Student: A lone tryptophan sits near the end of this target, an extradiol ring-cleavage dioxygenase LigAB LigA subunit domain-containing protein from Bacteria candidate phyla.

The target is: MDLLGFRDLVGRVMTDPDFLDELVRDPGATLADYVLSDDERAMVVQALGRVGQAPTAERARAAKAVLMKRWAM

The starting nanobody is: QVKLEESGGGLVQAGRSLRLSCAASEHLLSLFAMGWFRQAPGKERESVAVIFSVGGFTSYADSVKGRFTISRDNAKKTLYLQMNSLKPEDTAVYYCAAEKEYNPASRSWGQGTQVTVSS

In silico complex, binder last:
């Protein structure tokens, strides 16, 4: 049985818009299958606050922008 | 901590090309992100290009789009930056960087390689 980690979560977010919408709508239930550290979970929850402010059609782009902005800092 | 070593810098005439290499101590797919930064004298360090292991998704600074290409060779544990149509304003120390996890504390830096572009 393969455990799903942070990298699997990011991969799903980038390729599955229905999953991303569900993640924004119900983070607790959607993240239940993922094994995340406390730091990873905190970063995801914070990013979802920002991503959820974007229109549904733009959320994947907003998620990529969060990754890019943090990298560049 | 992942160990990073850059190579391939040097003096090059404007309009020419140069390829930078960054050897990593770990398989590149075990790293969340890898990329290149540069710093010119008296300026802030800036991100040039990044590749994320998830999906191979890349991004570039506006000043290098269309001229620079980031790539990787997983078998050789090596990240590349192909720099075409070089300009004097590309003169900087170029740094390889990697993050093992999505955690700023996990970012490692190489020692840097000087690129000097003469007119």
């Amino acid at each position: 049985m393969d455990l799903l980690g942070f990298r699997d979560l990011v991969g799903r977010v980038m390729t599955d818009p229905d999953f991303l919408d569900e993640l924004v709508r119900d983070p607790g239930a959607t993240l239940a299958d993922y094994v995340l550290s406390d730091d990873e979970r905190a970063m995801v929850v914070q990013a979802l606050g920002r991503v959820g402010q974007a229109p549904t059609a733009e959320r994947a782009r907003a998620a990529k922008a969060v990754l890019m902005k943090r990298w560049a800092m | 901590q992942v160990k990073l070593e850059e190579s391939g810098g040097g003096l090059v005439q404007a309009g020419r090309s140069l390829r930078l290499s960054c050897a990593a101590s770990e398989h590149l797919l075990s790293l969340f992100a890898m990329g290149w930064f540069r710093q010119a004298p008296g300026k802030e360090r800036e991100s040039v290009a990044v590749i994320f292991s998830v999906g191979g998704f890349t991004s570039y600074a506006d000043s290098v789009k269309g001229r620079f290409t980031i790539s990787r060779d997983n078998a050789k544990k090596t990240l590349y930056l192909q720099m075409n149509s070089l300009k004097p304003e590309d003169t900087a120390v170029y740094y390889c960087a990697a993050e093992k996890e999505y955690n700023p504390a996990s970012r490692s830096w190489g020692q840097g390689t000087q690129v000097t572009v003469s007119s």

Numbering each chain sequentially, without an antibody scheme, how do they meet?

Tutor: All structures and binding outcomes here are computed, not measured. Target Trp71 lies against the binder's framework and all three CDR loops. CDR2 covers target Leu67 and Met68, while binder Phe32 and Tyr102 reach target Phe6.

Student: Does V54Y, in CDR2, reduce the binder's affinity?

Tutor: Yes, it reduces predicted affinity. Valine rests against target Arg7 and Val10, whereas tyrosine meets Gly11 instead. In this setting, the larger ring apparently fails to settle where valine sits.

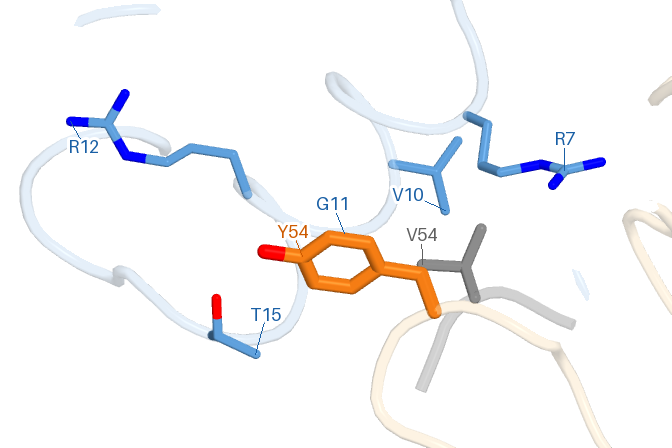
V54Y near target Arg7, Val10 and Gly11, with the old side chain gray, the new orange and target residues blue. Each close-up shows one of several predicted models, with close polar atoms joined by dashes; a bond that most other predictions lack is treated as absent in the text.

Student: Is complex formation favoured or disfavoured by V50Q?

Tutor: Strongly disfavoured, in the prediction. Val50 in CDR2 touches target Met68 and Trp71. The candidate cannot be placed reliably, but a polar amide plausibly suits those greasy neighbours poorly.

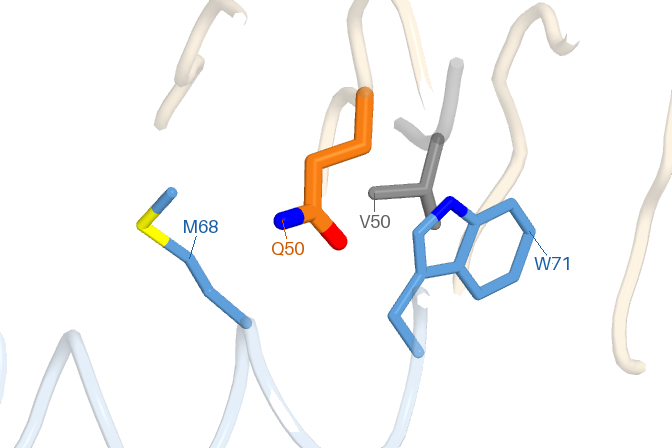
V50Q beside target Met68 and Trp71.

Student: So if I introduce V54S, K100R and Y102F, does binding go down?

Tutor: Yes, predicted binding drops sharply. Beforehand, Val54 touches target Arg7 and Val10, and CDR3's Lys100 has no steady partner. Binder Tyr102 contacts target Phe6, Met43, Leu67 and Arg70, hydrogen-bonding to the last. With no dependable new pose, none of these changes can be singled out.

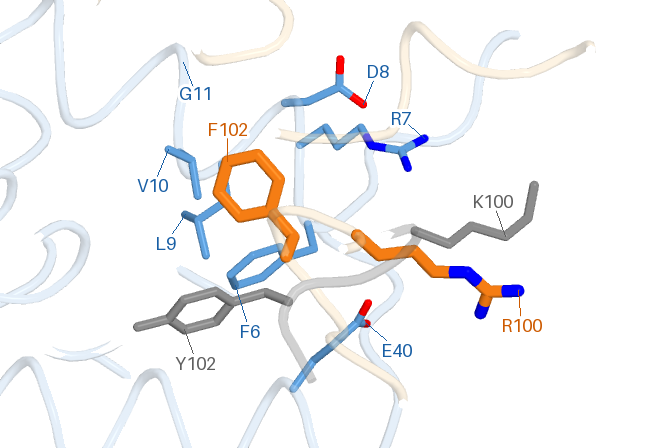
Y102F and K100R, laid onto the earlier design's pose, with target Phe6, Arg7 and Val10.

Student: Rate L31P as positive, negative or null for affinity.

Tutor: Null, most likely, as modelled. Either CDR1 residue only grazes target Arg7. Elsewhere, binder Glu101 gains a salt bridge to that arginine, while binder Phe52 loses target Met68. The starting design remains the running best.

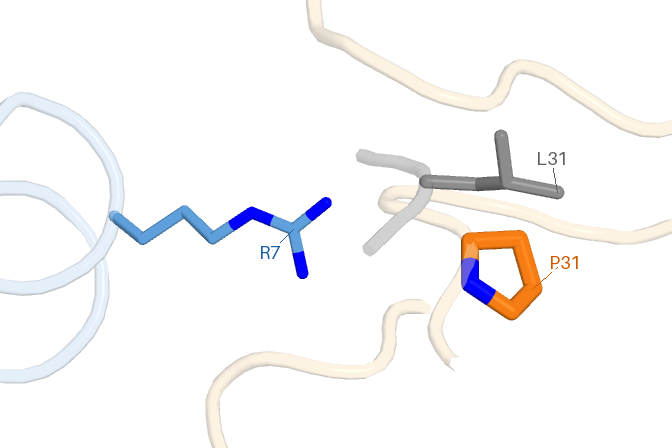
L31P beside target Arg7.

Student: Do S53N and G55A together reduce affinity?

Tutor: No, they raise predicted affinity, and both enter the running best. In CDR2, position 53 has no steady contact either way, but alanine's methyl reaches target Met14. Binder Phe52 also gains target Trp71, although target Arg70 loses its salt bridge and hydrogen bond. Added nonpolar packing may outweigh those losses, but the credit belongs to the pair.

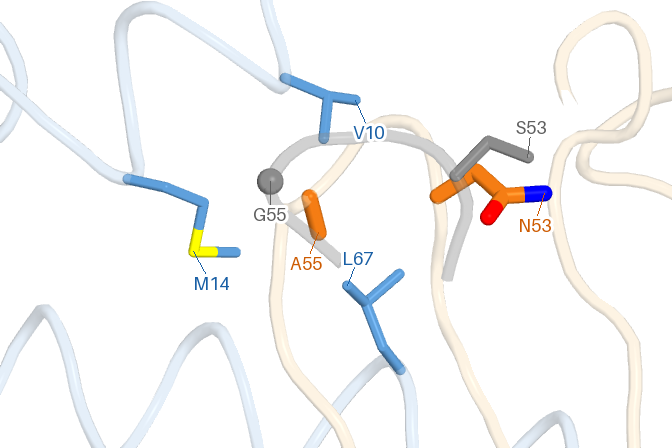
G55A and S53N near target Val10, Met14 and Leu67, with the old binder laid onto the new pose.

Student: Is complex formation favoured or disfavoured by M34T with Y102M?

Tutor: Disfavoured, by prediction. Position 34 in CDR1 only brushes target Trp71 either way. Binder Met102 keeps target Phe6, Leu67 and Arg70 but lacks tyrosine's contact with Met43. That loss may matter, though neither change is isolated.

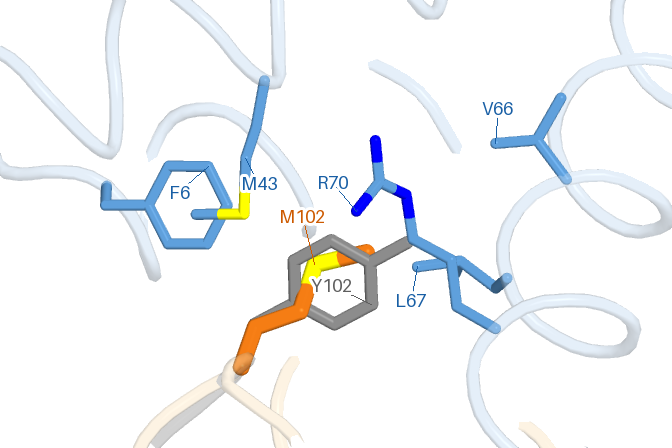
Y102M among target Phe6, Met43, Leu67 and Arg70.

Student: If I introduce M34T, V54Y and E101G, does binding go down?

Tutor: No, predicted binding goes up, and all three are carried forward. This time binder Tyr54 keeps target Arg7 and Val10 and adds Phe6, so its fit seems to depend on the surrounding sequence. Binder Thr34 still only skims target Trp71, and position 101 in CDR3 has no steady contact before or after.

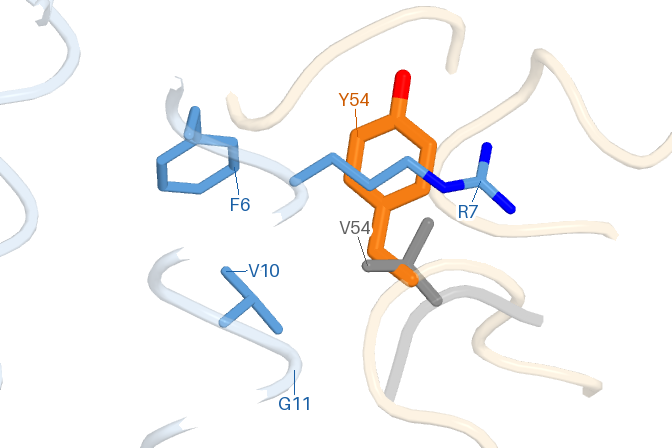
V54Y with target Phe6, Arg7 and Val10.

Student: How would you rate L29E, F57E and S59I for affinity?

Tutor: Strongly negative, the predictions suggest. Binder position 29 keeps its backbone hydrogen bond to target Arg7, and Ile59 adds target Lys64 to its Met68 contact. Glu57 in CDR2 forms a salt bridge with Lys64 but gives up phenylalanine's hold on target Leu67 and Met68. Losing that hydrophobic cover is a plausible cost.

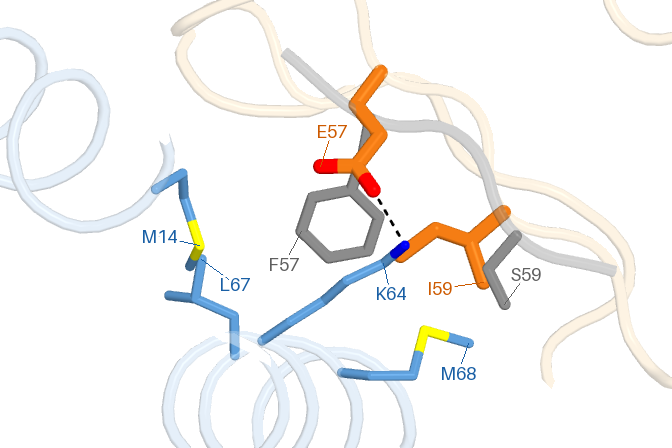
F57E and S59I near target Lys64, Leu67 and Met68.

Student: Does going back with Y54V reduce affinity?

Tutor: Yes, it greatly reduces predicted affinity. Valine retains target Arg7 and Val10 but does not reach Phe6. This isolates the tyrosine's value in the running best, probably through contact between aromatic rings.

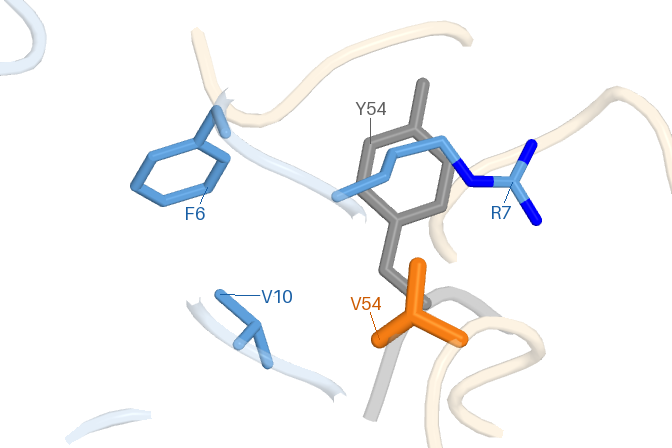
Y54V beside target Phe6, Arg7 and Val10.

Student: Is the complex favoured or disfavoured by L29V with G35R?

Tutor: Heavily disfavoured, as computed. In CDR1, Leu29 bonds through its backbone to target Arg7, and Gly35 lies at the edge of target Trp71. No trustworthy pose emerges afterwards. Arginine might crowd the tryptophan's space, but either change could contribute.

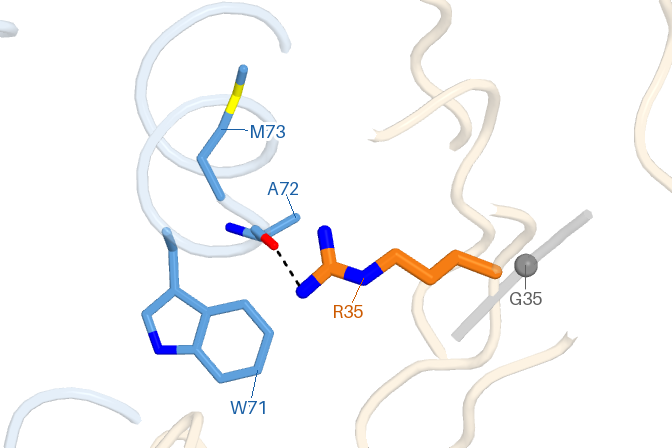
G35R near target Trp71, Ala72 and Met73.

Student: So with Y102F alone, does binding go down?

Tutor: No, predicted binding holds about steady. Phenylalanine keeps target Phe6, Met43, Leu67 and Arg70 and adds Ala47, so the hydroxyl seems dispensable here. The running best keeps tyrosine.

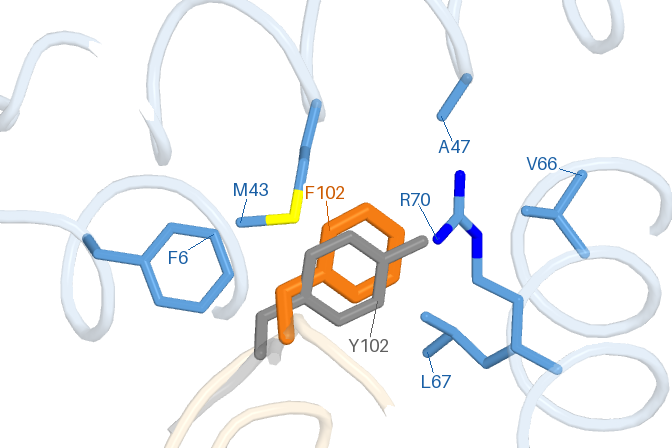
Y102F among target Phe6, Met43, Ala47, Leu67 and Arg70.

Student: Rate F32L, in CDR1, for affinity.

Tutor: Negative, most likely, as modelled. Leucine keeps target Phe6 and Val10 but trades Leu67 for Arg7, and binder Phe52 loses target Met68 and Trp71. The broader ring may span these helices better.

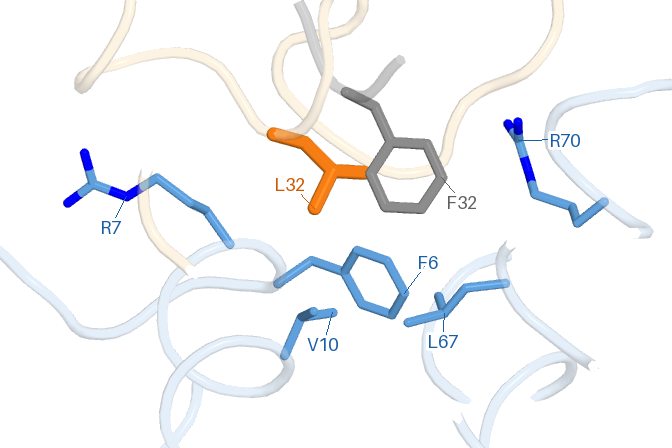
F32L with target Phe6, Arg7, Val10 and Leu67.

Student: Do F57D and P104D reduce affinity?

Tutor: Yes, predicted affinity falls steeply. Binder Asp57 makes a salt bridge to target Lys64 but abandons Leu67 and Met68. In CDR3, proline's packing against target Arg70 dwindles to a graze. Again, charge pairing seems a poor exchange for packing, though the changes are not separated.

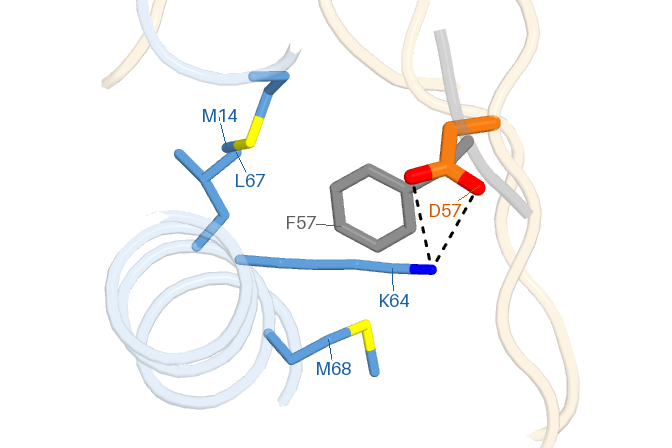
F57D near target Lys64, Leu67 and Met68.

Student: Is complex formation favoured or disfavoured by A55I, F57Q and S59W?

Tutor: The prediction strongly disfavours it. Binder Ile55 keeps target Met14 and adds Val10, and binder Trp59 stays on target Met68. Binder Gln57 hydrogen-bonds to target Lys64 but leaves Leu67 and Met68. Every polar replacement at 57 shares that loss, which makes it the likely culprit, although each comes with other changes.

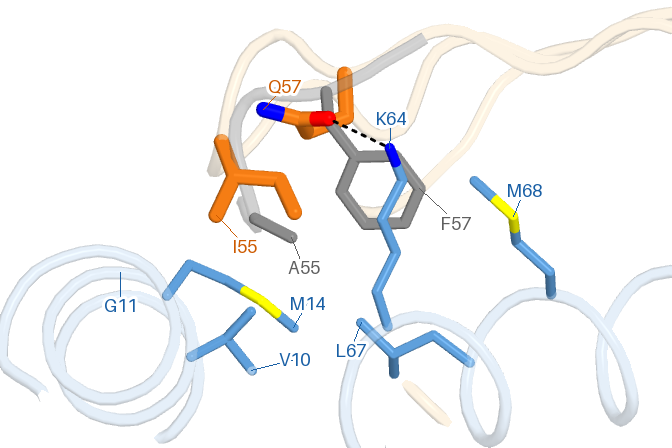
A55I and F57Q with target Val10, Met14, Lys64, Leu67 and Met68.

Student: If I introduce Y54D, does binding go down?

Tutor: Yes, it is expected to drop a long way. Aspartate gains a salt bridge with target Arg7 but loses Phe6 and Val10. A short, charged side chain apparently cannot replace the ring across that nonpolar surface.

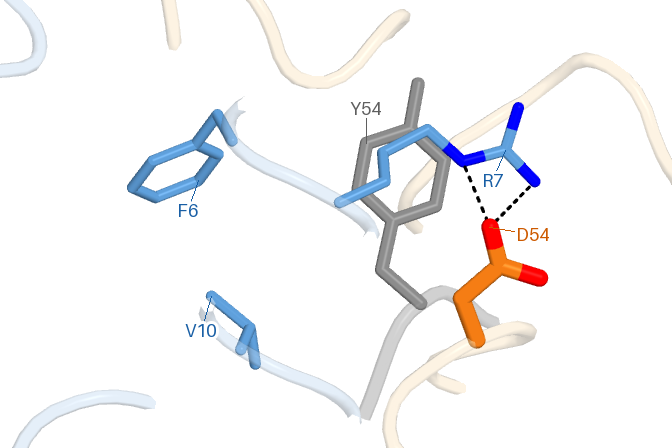
Y54D beside target Phe6, Arg7 and Val10.

Student: Is Y102M by itself positive, negative or null?

Tutor: Positive, most likely, for predicted affinity, and it joins the running best. Methionine keeps target Phe6, Met43 and Arg70 but loses Leu67, while binder Pro104 comes away from Arg70. The earlier methionine candidate misses Met43 instead, which may matter, but the contacts do not explain the gain over tyrosine.

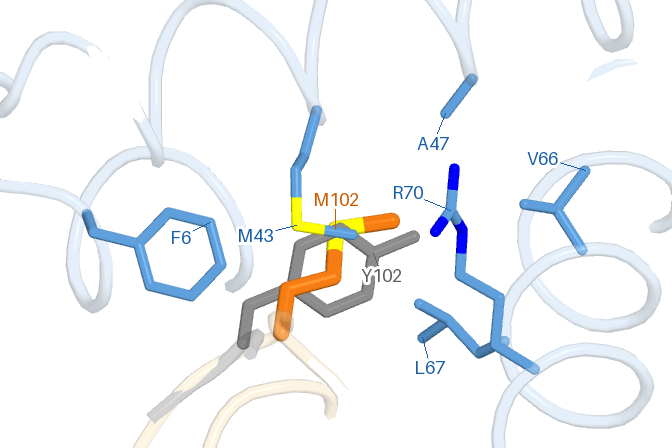
Y102M among target Phe6, Met43, Leu67 and Arg70.

Student: Does A33M reduce affinity?

Tutor: Yes, it reduces computed affinity severely. Both CDR1 residues touch target Trp71, but with methionine, binder Phe52 loses that tryptophan and binder Tyr54 slips off target Phe6 and Val10. The extra bulk probably disturbs the wider fit.

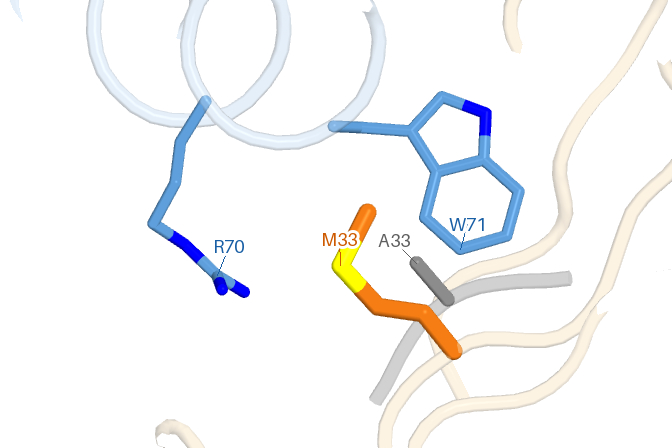
A33M beside target Arg70 and Trp71.

Student: Which candidate is best overall?

Tutor: The one carrying M34T, S53N, V54Y, G55A, E101G and Y102M. It is predicted to bind far better than the start, with a confidently modelled interface.

Its sequence is: QVKLEESGGGLVQAGRSLRLSCAASEHLLSLFATGWFRQAPGKERESVAVIFNYAGFTSYADSVKGRFTISRDNAKKTLYLQMNSLKPEDTAVYYCAAEKGMNPASRSWGQGTQVTVSS

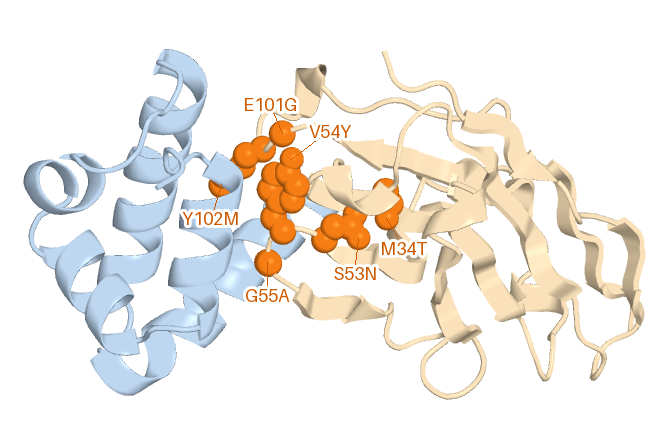
The whole final complex, with the target pale blue, the binder pale orange and side chains that differ from the start as orange spheres.

Student: What does this target want from a binder?

Tutor: The predictions favour a snug enclosure for target Trp71, built from binder Ala33, Phe37, Val50, Phe52, Ala97, Glu99 and Arg107, with hydrogen bonds from Ser47 and Arg107. Position 33 does better small, and 50 nonpolar.

They also favour aromatic cover on the neighbouring helices: binder Phe32 over target Phe6, Val10 and Leu67, probably binder Phe57 over target Leu67 and Met68, and binder Tyr54 where the surrounding sequence lets it reach target Phe6. Binder Ala55 adds contact with target Met14. Position 102 suits a sizeable hydrophobic side chain touching target Met43, with methionine preferred in the final setting.

The predictions argue against adding bulk or polarity beside target Trp71, and against trading a binder ring's packing for a salt bridge to target Arg7 or Lys64.